Interviewer: The target is LolA, the outer membrane lipoprotein chaperone from Helicobacter: MLKIIKIEESLMKKMIISLCFLKILSSAVELNEIQSFEAQFIQTLTSQNGQILYEGEIYIQAPSNALWRYTKPIPKDIYIQESISIIYEPKLRQAIITNIQENLNILSLMQQAKKIDKNTYEAKVAGVIYTILVQDGIPKEITFIDALENKIHIIFKNIKLNVLKNENIFDFNPGSDIDIIYN

The starting design is a 65-residue minibinder: DRRERRRRELEEAYELYMAEEDIFGLTAEDKNVKAGGIGARFSSYNTLEIFKKQIKKLLKELEEE

Here is the predicted structure of the unmutated complex.
């Protein structure tokens, strides 16, 4: 009886160690792949004529779904789905739907980015150079110059990776009495 | 009071779009050129004009109530 008990304890210790190895392997695989990105953001546009500060929340689901939900200065939702952009102004009860040529977000930029310094990545897309600050493998800030020579700086806060479970957030479902413009 | 709050809300949105147009440097020659761009701000001269027209429409409807 005593020998049988000792064998069972040794078997359980081996099982526990094996399970710990499985968890470590699983965590390493997940760290190599980002499927969703959620954050609060602060966006600053700076030009020769002044500066505007925007705030909101961003939701991205790979490969091509994004929702930019601006809360300040006024509510505005921008749905991006494959080749379509929907700009929704809830207080105006109006949405503008357009086709887009490029579906860019922080996840797609990181796939194209090259490290240029310790915490700095750079991606060039359609003639625009995006500078991305990365800390602990997580993109924190984007800076670029837009087509009108305005400086754009975006800071992400409270970043959550791979937590998005419901893709319905990307569905544009306005209430009734909405003016929709195809542009 | 509710009507007056709604009017101020619409007027504030209009003032924002006027300021954005000026600060972004948007002109009628740049109808579809986008300001602020990485999928976030799809503000062009054309889209700002569409929203400004909607605000004027809503203000007119509010005054006719």
């Amino acid at each position: 009886m005593l020998k049988i008990i000792k064998i069972e304890e040794s078997l359980m210790k081996k099982m526990i160690i094996s399970l710990c190895f499985l968890k470590i392997l699983s965590s390493a695989v997940e760290l190599n792949e980002i499927q969703s990105f959620e954050a609060q953001f602060i966006q600053t546009l700076t030009s020769q004529n002044g500066q505007i500060l925007y705030e909101g929340e961003i939701y991205i689901q790979a490969p091509s779904n994004a929702l930019w939900r601006y809360t300040k200065p006024i509510p505005k939702d921008i749905y991006i789905q494959e080749s379509i952009s929907i700009i929704y102004e809830p207080k105006l009860r109006q949405a503008i739907i357009t086709n887009i040529q490029e579906n860019l977000n922080i996840l797609s930029l990181m796939q194209q980015a090259k490290k240029i310094d310790k915490n700095t990545y750079e991606a060039k897309v359609a003639g625009v150079i995006y500078t991305i600050l990365v800390q602990d493998g997580i993109p924190k800030e984007i800076t670029f110059i837009d087509a009108l020579e305005n400086k754009i700086h975006i800071i992400f806060k409270n970043i959550k990776l791979n937590v998005l479970k419901n893709e319905n957030i990307f569905d544009f479902n306005p209430g009734s009495d909405i003016d929709i413009i195809y542009n | 009071d509710r009507r007056e709050r709604r009017r101020r809300e619409l007027e504030e949105a209009y003032e924002l779009y006027m300021a954005e147009e000026d600060i972004f440097g948007l002109t009628a020659e740049d109808k579809n050129v986008k300001a602020g761009g990485i999928g976030a701000r799809f503000s062009s001269y054309n889209t700002l004009e569409i929203f400004k027209k909607q605000i004027k429409k809503l203000l007119k409807e509010l005054e006719e109530e």

How does it sit?

Designer: Its first helix runs past target K91, I74 and I52. A long loop reaches hydrophobic target residues including W68, L109 and F144, and the second helix lies against target L92, I96 and D179. Every structure and outcome here is a computed prediction, not a laboratory measurement.

Interviewer: Predict what the binder substitutions E9D, Y17D and L58G do to target engagement.

Designer: Probably much weaker engagement. In the first helix, D9 keeps the salt bridge to target K91. But Y17 touched target I74 and hydrogen-bonded to E89, whereas D17 puts a negative charge beside that glutamate. In the second helix, G58 loses target L92. Repulsion and lost packing may both contribute.

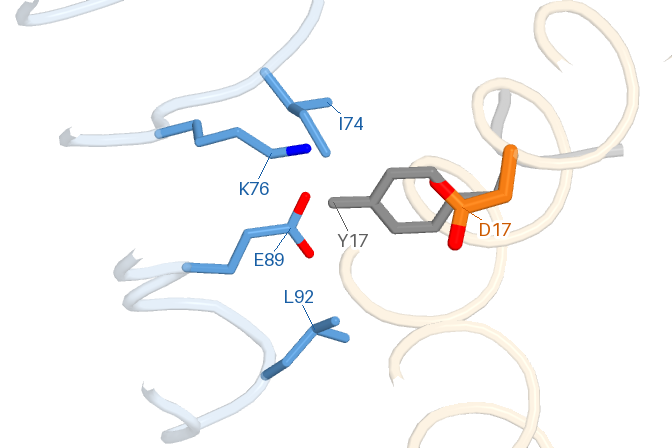
Y17D near target I74, K76, E89 and L92, with the old side chain gray, the new one orange and target residues blue. These views use one predicted model apiece and draw its polar contacts as dashes; some don't hold up in repeat predictions, and the text doesn't count them.

Interviewer: Does a candidate with A35L, F51V and I55K hold on more tightly?

Designer: Seemingly not; its predicted grip loosens greatly. L35 in the loop gains contact with target D146 and L148. In the second helix, however, V51 keeps only target L92, giving up I87, E89 and I96, and K55 leaves L92. Thinner coverage of this largely nonpolar patch is a plausible cause.

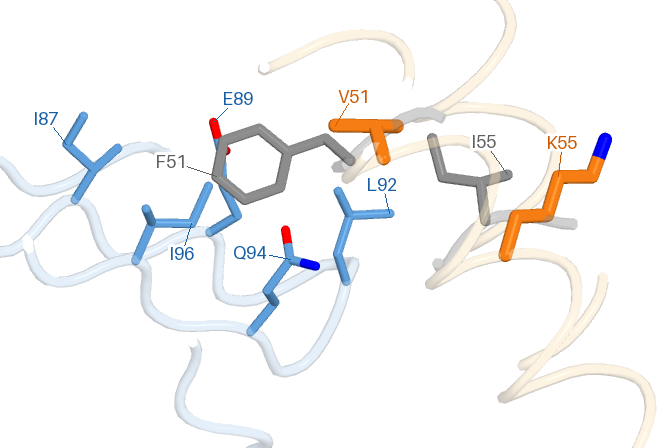
F51V and I55K beside target I87, E89, L92 and I96.

Interviewer: Is the A35N and Q54Y candidate a poorer binder than the running best?

Designer: Yes, far poorer by prediction. Position 35 still only grazes the target. Binder Q54 hydrogen-bonded to target D179 and the backbone of L92; tyrosine rests against both but makes neither bond. I suspect the small amide suits those polar partners better.

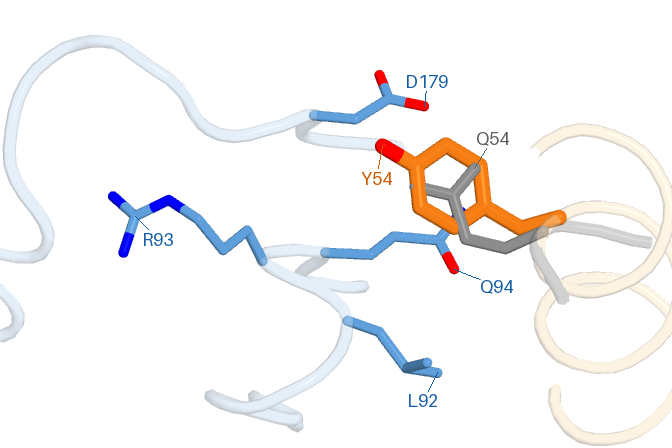
Q54Y among target L92, R93, Q94 and D179.

Interviewer: What would you expect from E9V, I50Y and K57E?

Designer: Probably much weaker engagement, and the binder cannot be placed reliably, so the new contacts are unknown. The substitutions remove the charges that paired with target K91 and D179, and put a bulky ring where binder I50 met target I96 and I181. Any of them could matter.

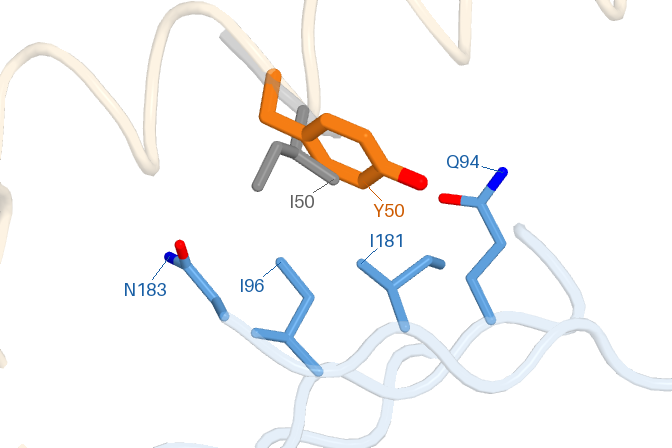
I50Y with target Q94, I96, I181 and N183.

Interviewer: Do G37M, I38Y and R41W, all in the loop, tighten the hold?

Designer: Seemingly not; the predicted grip stays similar. M37 only brushes the target. Y38 stays in the hydrophobic pocket, adding target W68 and a hydrogen bond to the backbone of I106. W41 keeps target Y54 and Y70 without placing a positive charge near K76. Losses elsewhere, including binder F51's contact with target I87, may offset these gains.

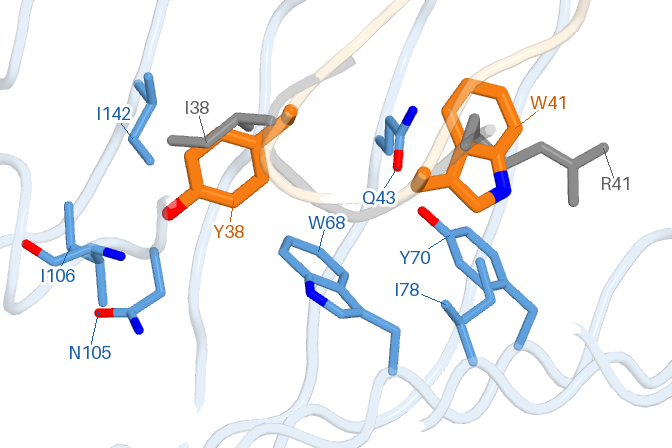
I38Y and R41W near target W68, Y70, I78, N105 and I106.

Interviewer: Do L26G, F42Y and L58M make a poorer binder?

Designer: No, an equivalent one in the prediction. In the loop, G26 swaps side-chain contact with target L148 for a backbone hydrogen bond. Y42 moves from target I78 and I80 toward Y54, Y70 and P73, and hydrogen-bonds to I74's backbone. M58 still covers target L92, while binder E9 loses its salt bridge. It looks like an even trade.

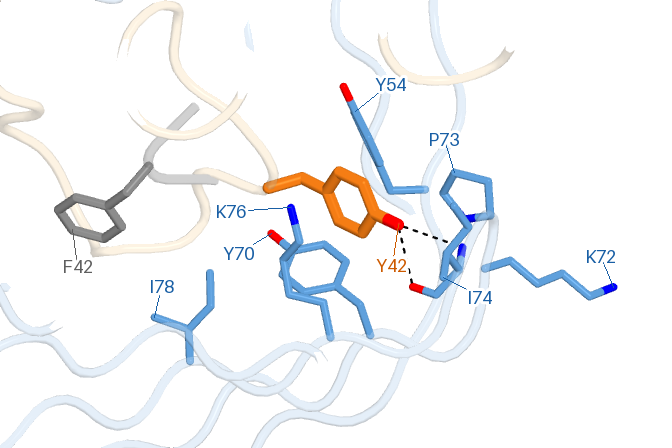
F42Y near target Y54, Y70, P73, I74 and K76, with the old binder laid onto the new pose.

Interviewer: Predict the consequence of E20Y with N46D.

Designer: Probably weaker engagement. In the first helix, E20 hydrogen-bonded to target Y54, but tyrosine touches only I52. In the second, D46 loses the hydrogen bond to target N183. Both sites may depend on well-placed polar groups, though their effects cannot be separated.

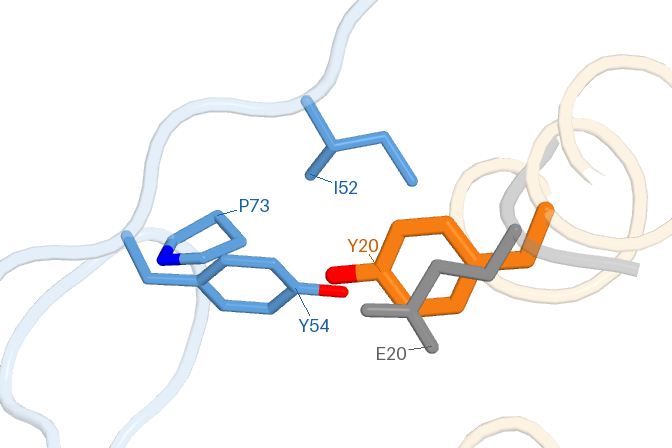
E20Y beside target I52, Y54 and P73.

Interviewer: Does the F42M and K57E candidate hold on more tightly?

Designer: Seemingly not; the modelled grip is far looser. M42 leaves target I78 and I80 for Y54, and E57 loses the salt bridge to target D179. Tyrosine also left those isoleucines in a candidate that held level, so I suspect the charge reversal more, without proof.

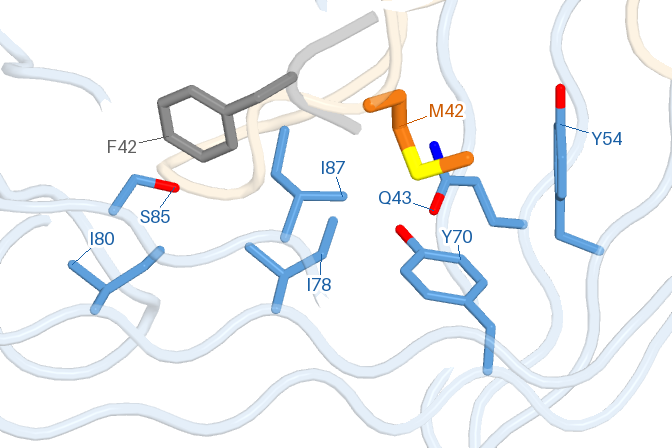
F42M among target Y54, Y70, I78 and I80.

Interviewer: Is a candidate with D22K, F24M and D30N a poorer binder?

Designer: Yes, predicted to be much poorer, with no trustworthy placement. Originally, binder D22 bonded to target N49 through its backbone, and D30 hardly reached the target. F24, ending the first helix, nestled against target L45 and I52. Losing that ring may hurt, but there are no new contacts to confirm it.

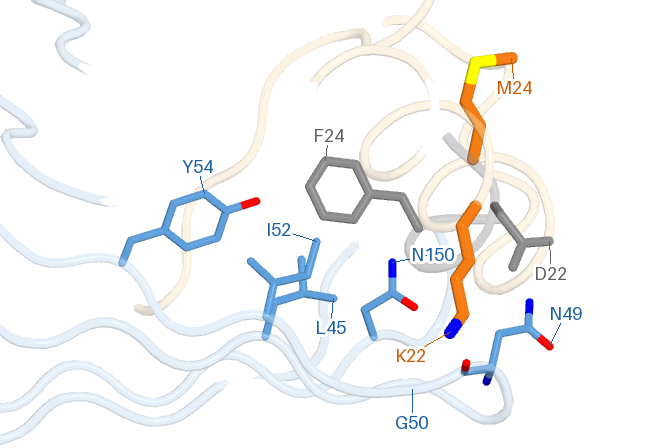
F24M and D22K near target L45, N49, I52 and N150, with the variant laid onto the earlier design's pose.

Interviewer: How should R6Q and L26A affect engagement?

Designer: Probably no real change. In the first helix, Q6 gives up a hydrogen bond to target K91's backbone but removes a like charge near R93, which now pairs with binder E61. A26 retains only a trace of contact with target L148. Neither original side chain seems essential.

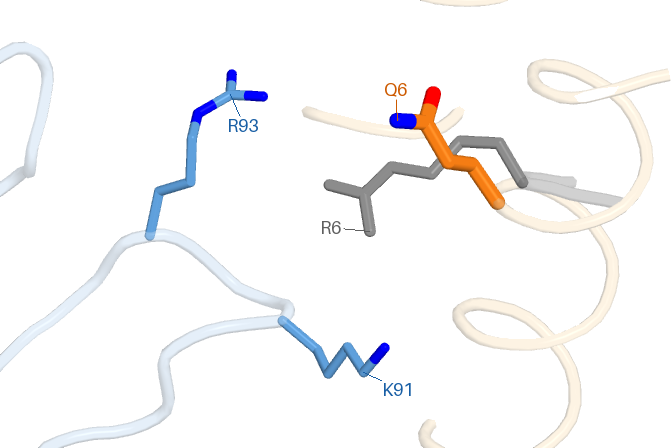
R6Q beside target K91 and R93.

Interviewer: Do A40S, R41K and L58F give a tighter hold?

Designer: Seemingly not; the predicted grip loosens sharply. S40 in the loop loses target W68, while K41 keeps Y54, Y70 and the like charge near K76. F58 shifts from target L92 to D179, and binder E9's salt bridge disappears. Lost nonpolar contact at either 40 or 58 could contribute.

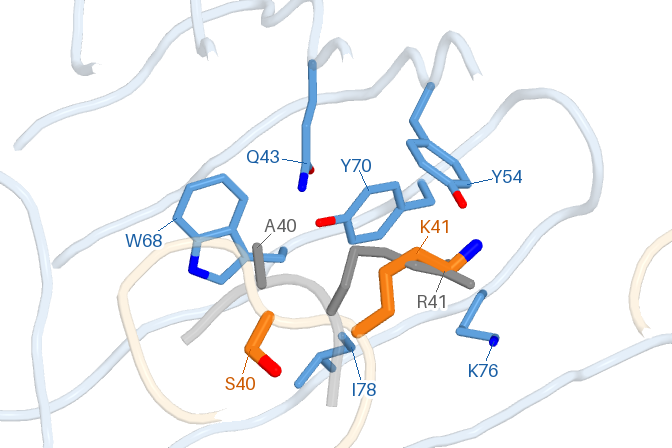
R41K and A40S near target Y54, W68, Y70, K76 and I78.

Interviewer: Is the L16I, E20K and I50N candidate poorer than the running best?

Designer: Yes, far poorer as modelled. I16 in the first helix keeps target P73 and I74. K20 loses target Y54 and brings a positive charge near K76, while polar N50 lets go of target I96 and only skims I181. Those latter substitutions look the likelier causes.

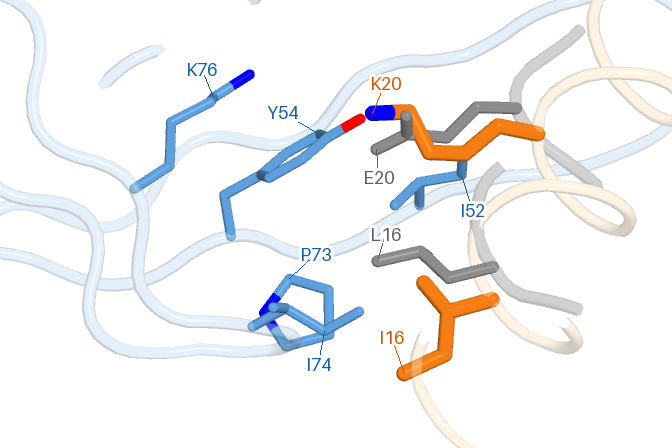
E20K and L16I beside target I52, Y54, P73, I74 and K76.

Interviewer: Predict the effect of F24R with G25K.

Designer: Probably much weaker engagement. R24 keeps target L45 but loses I52 and the backbone hydrogen bond to N150. K25 makes only a glancing contact, as glycine did. Farther along the first helix, contacts with target P73 and K91 go too. A charge may fit this nonpolar site badly, or the loop may need glycine's flexibility.

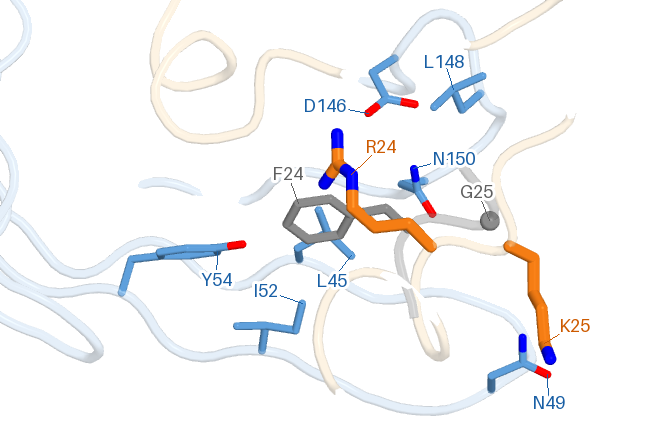
F24R and G25K near target L45, N49, I52, L148 and N150.

Interviewer: Does a candidate with Y17W and A40L hold on more tightly?

Designer: Seemingly not; its computed grip loosens. W17 loses target I74 and the hydrogen bond to E89 that tyrosine supplied. L40 leaves target W68 and only brushes Q43 and L45. Both larger side chains make less contact, which suggests that fit matters more than bulk.

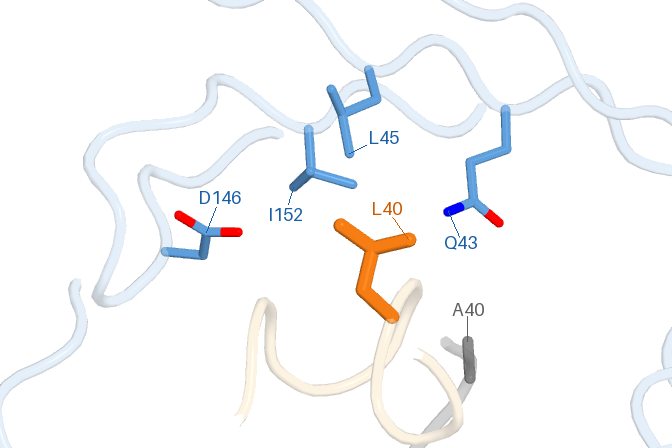
A40L near target Q43, L45, D146 and I152, with the old binder laid onto the new pose.

Interviewer: Do A13F and I23V make a poorer binder?

Designer: No, a better one by prediction, and it becomes the running best. Both lie in the first helix. A13 scarcely reached target I74, whereas F13 lies against both I74 and K91. V23 preserves contact with target G50 and I52 and the backbone bond to S47. The ring's added coverage is the likelier benefit, though it is not tested alone.

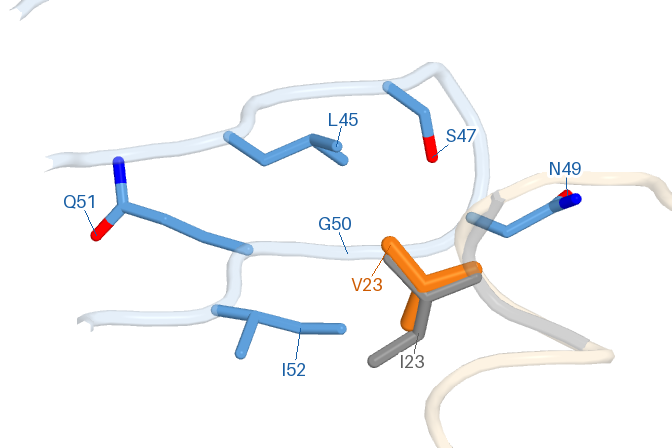
I23V beside target S47, G50 and I52.

Interviewer: Predict the consequence of adding L16I, I38L and F51Q to that running best.

Designer: Probably stronger engagement, so these carry forward too. I16 keeps target P73 and I74. L38 stays in the pocket, exchanging target L104 for W68. Binder Q51 gives up phenylalanine's contacts with target K76 and I96 but hydrogen-bonds to E89. That bond may explain why glutamine appears acceptable where valine was part of a much weaker candidate. No single substitution can take the credit.

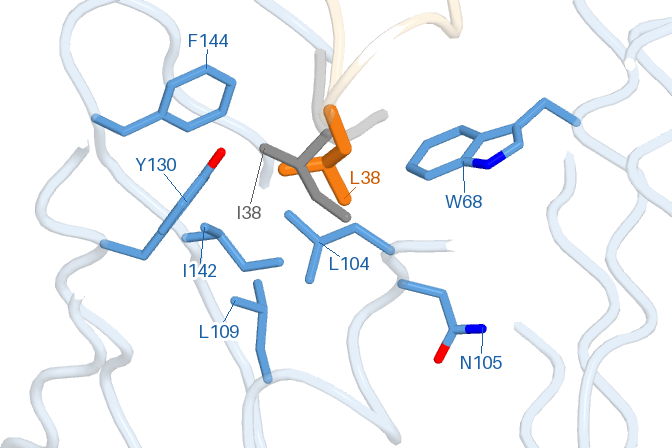
I38L among target W68, L104, N105, L109, Y130 and F144.

Interviewer: Which design is best overall?

Designer: That one, combining A13F, L16I, I23V, I38L and F51Q. It is predicted to bind better than the start, with a confidently modelled interface.

Its sequence is: DRRERRRRELEEFYEIYMAEEDVFGLTAEDKNVKAGGLGARFSSYNTLEIQKKQIKKLLKELEEE

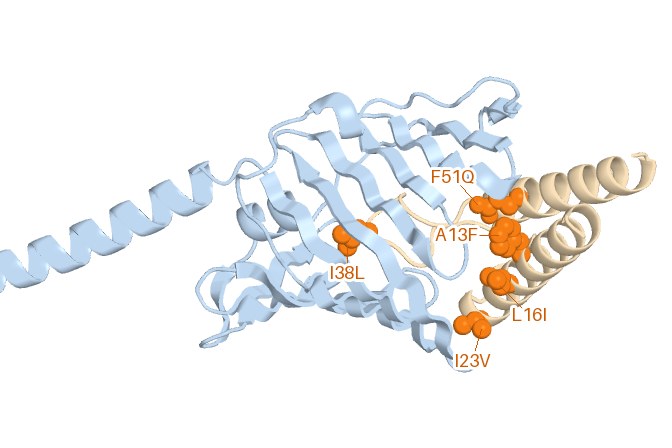
The whole final complex, with the target pale blue, the binder pale orange and side chains that differ from the start as orange spheres.

Interviewer: What does this target want from a binder?

Designer: The predictions favor a first helix that covers target I74, P73 and I52, with aromatic residues at binder positions 13 and 24 and branched nonpolar ones at 16 and 23. In the loop, they favor a hydrophobic residue at 38 for the pocket around target L109 and F144, and alanine at 40. In the second helix, they favor aliphatic residues at 50, 55 and 58 against target I96 and L92.

They also favor matched polar partners: binder Y17 and Q51 with target E89, binder E20 with target Y54, and binder Q54 and K57 with target D179. Positions 6 and 26 appear more forgiving. Because the substitutions come in groups, the cautions are inferences: avoid acids facing target E89 or D179, a positive charge at binder position 20, polar replacements at 24, 50 or 55, and bulk that displaces a hydrogen bond.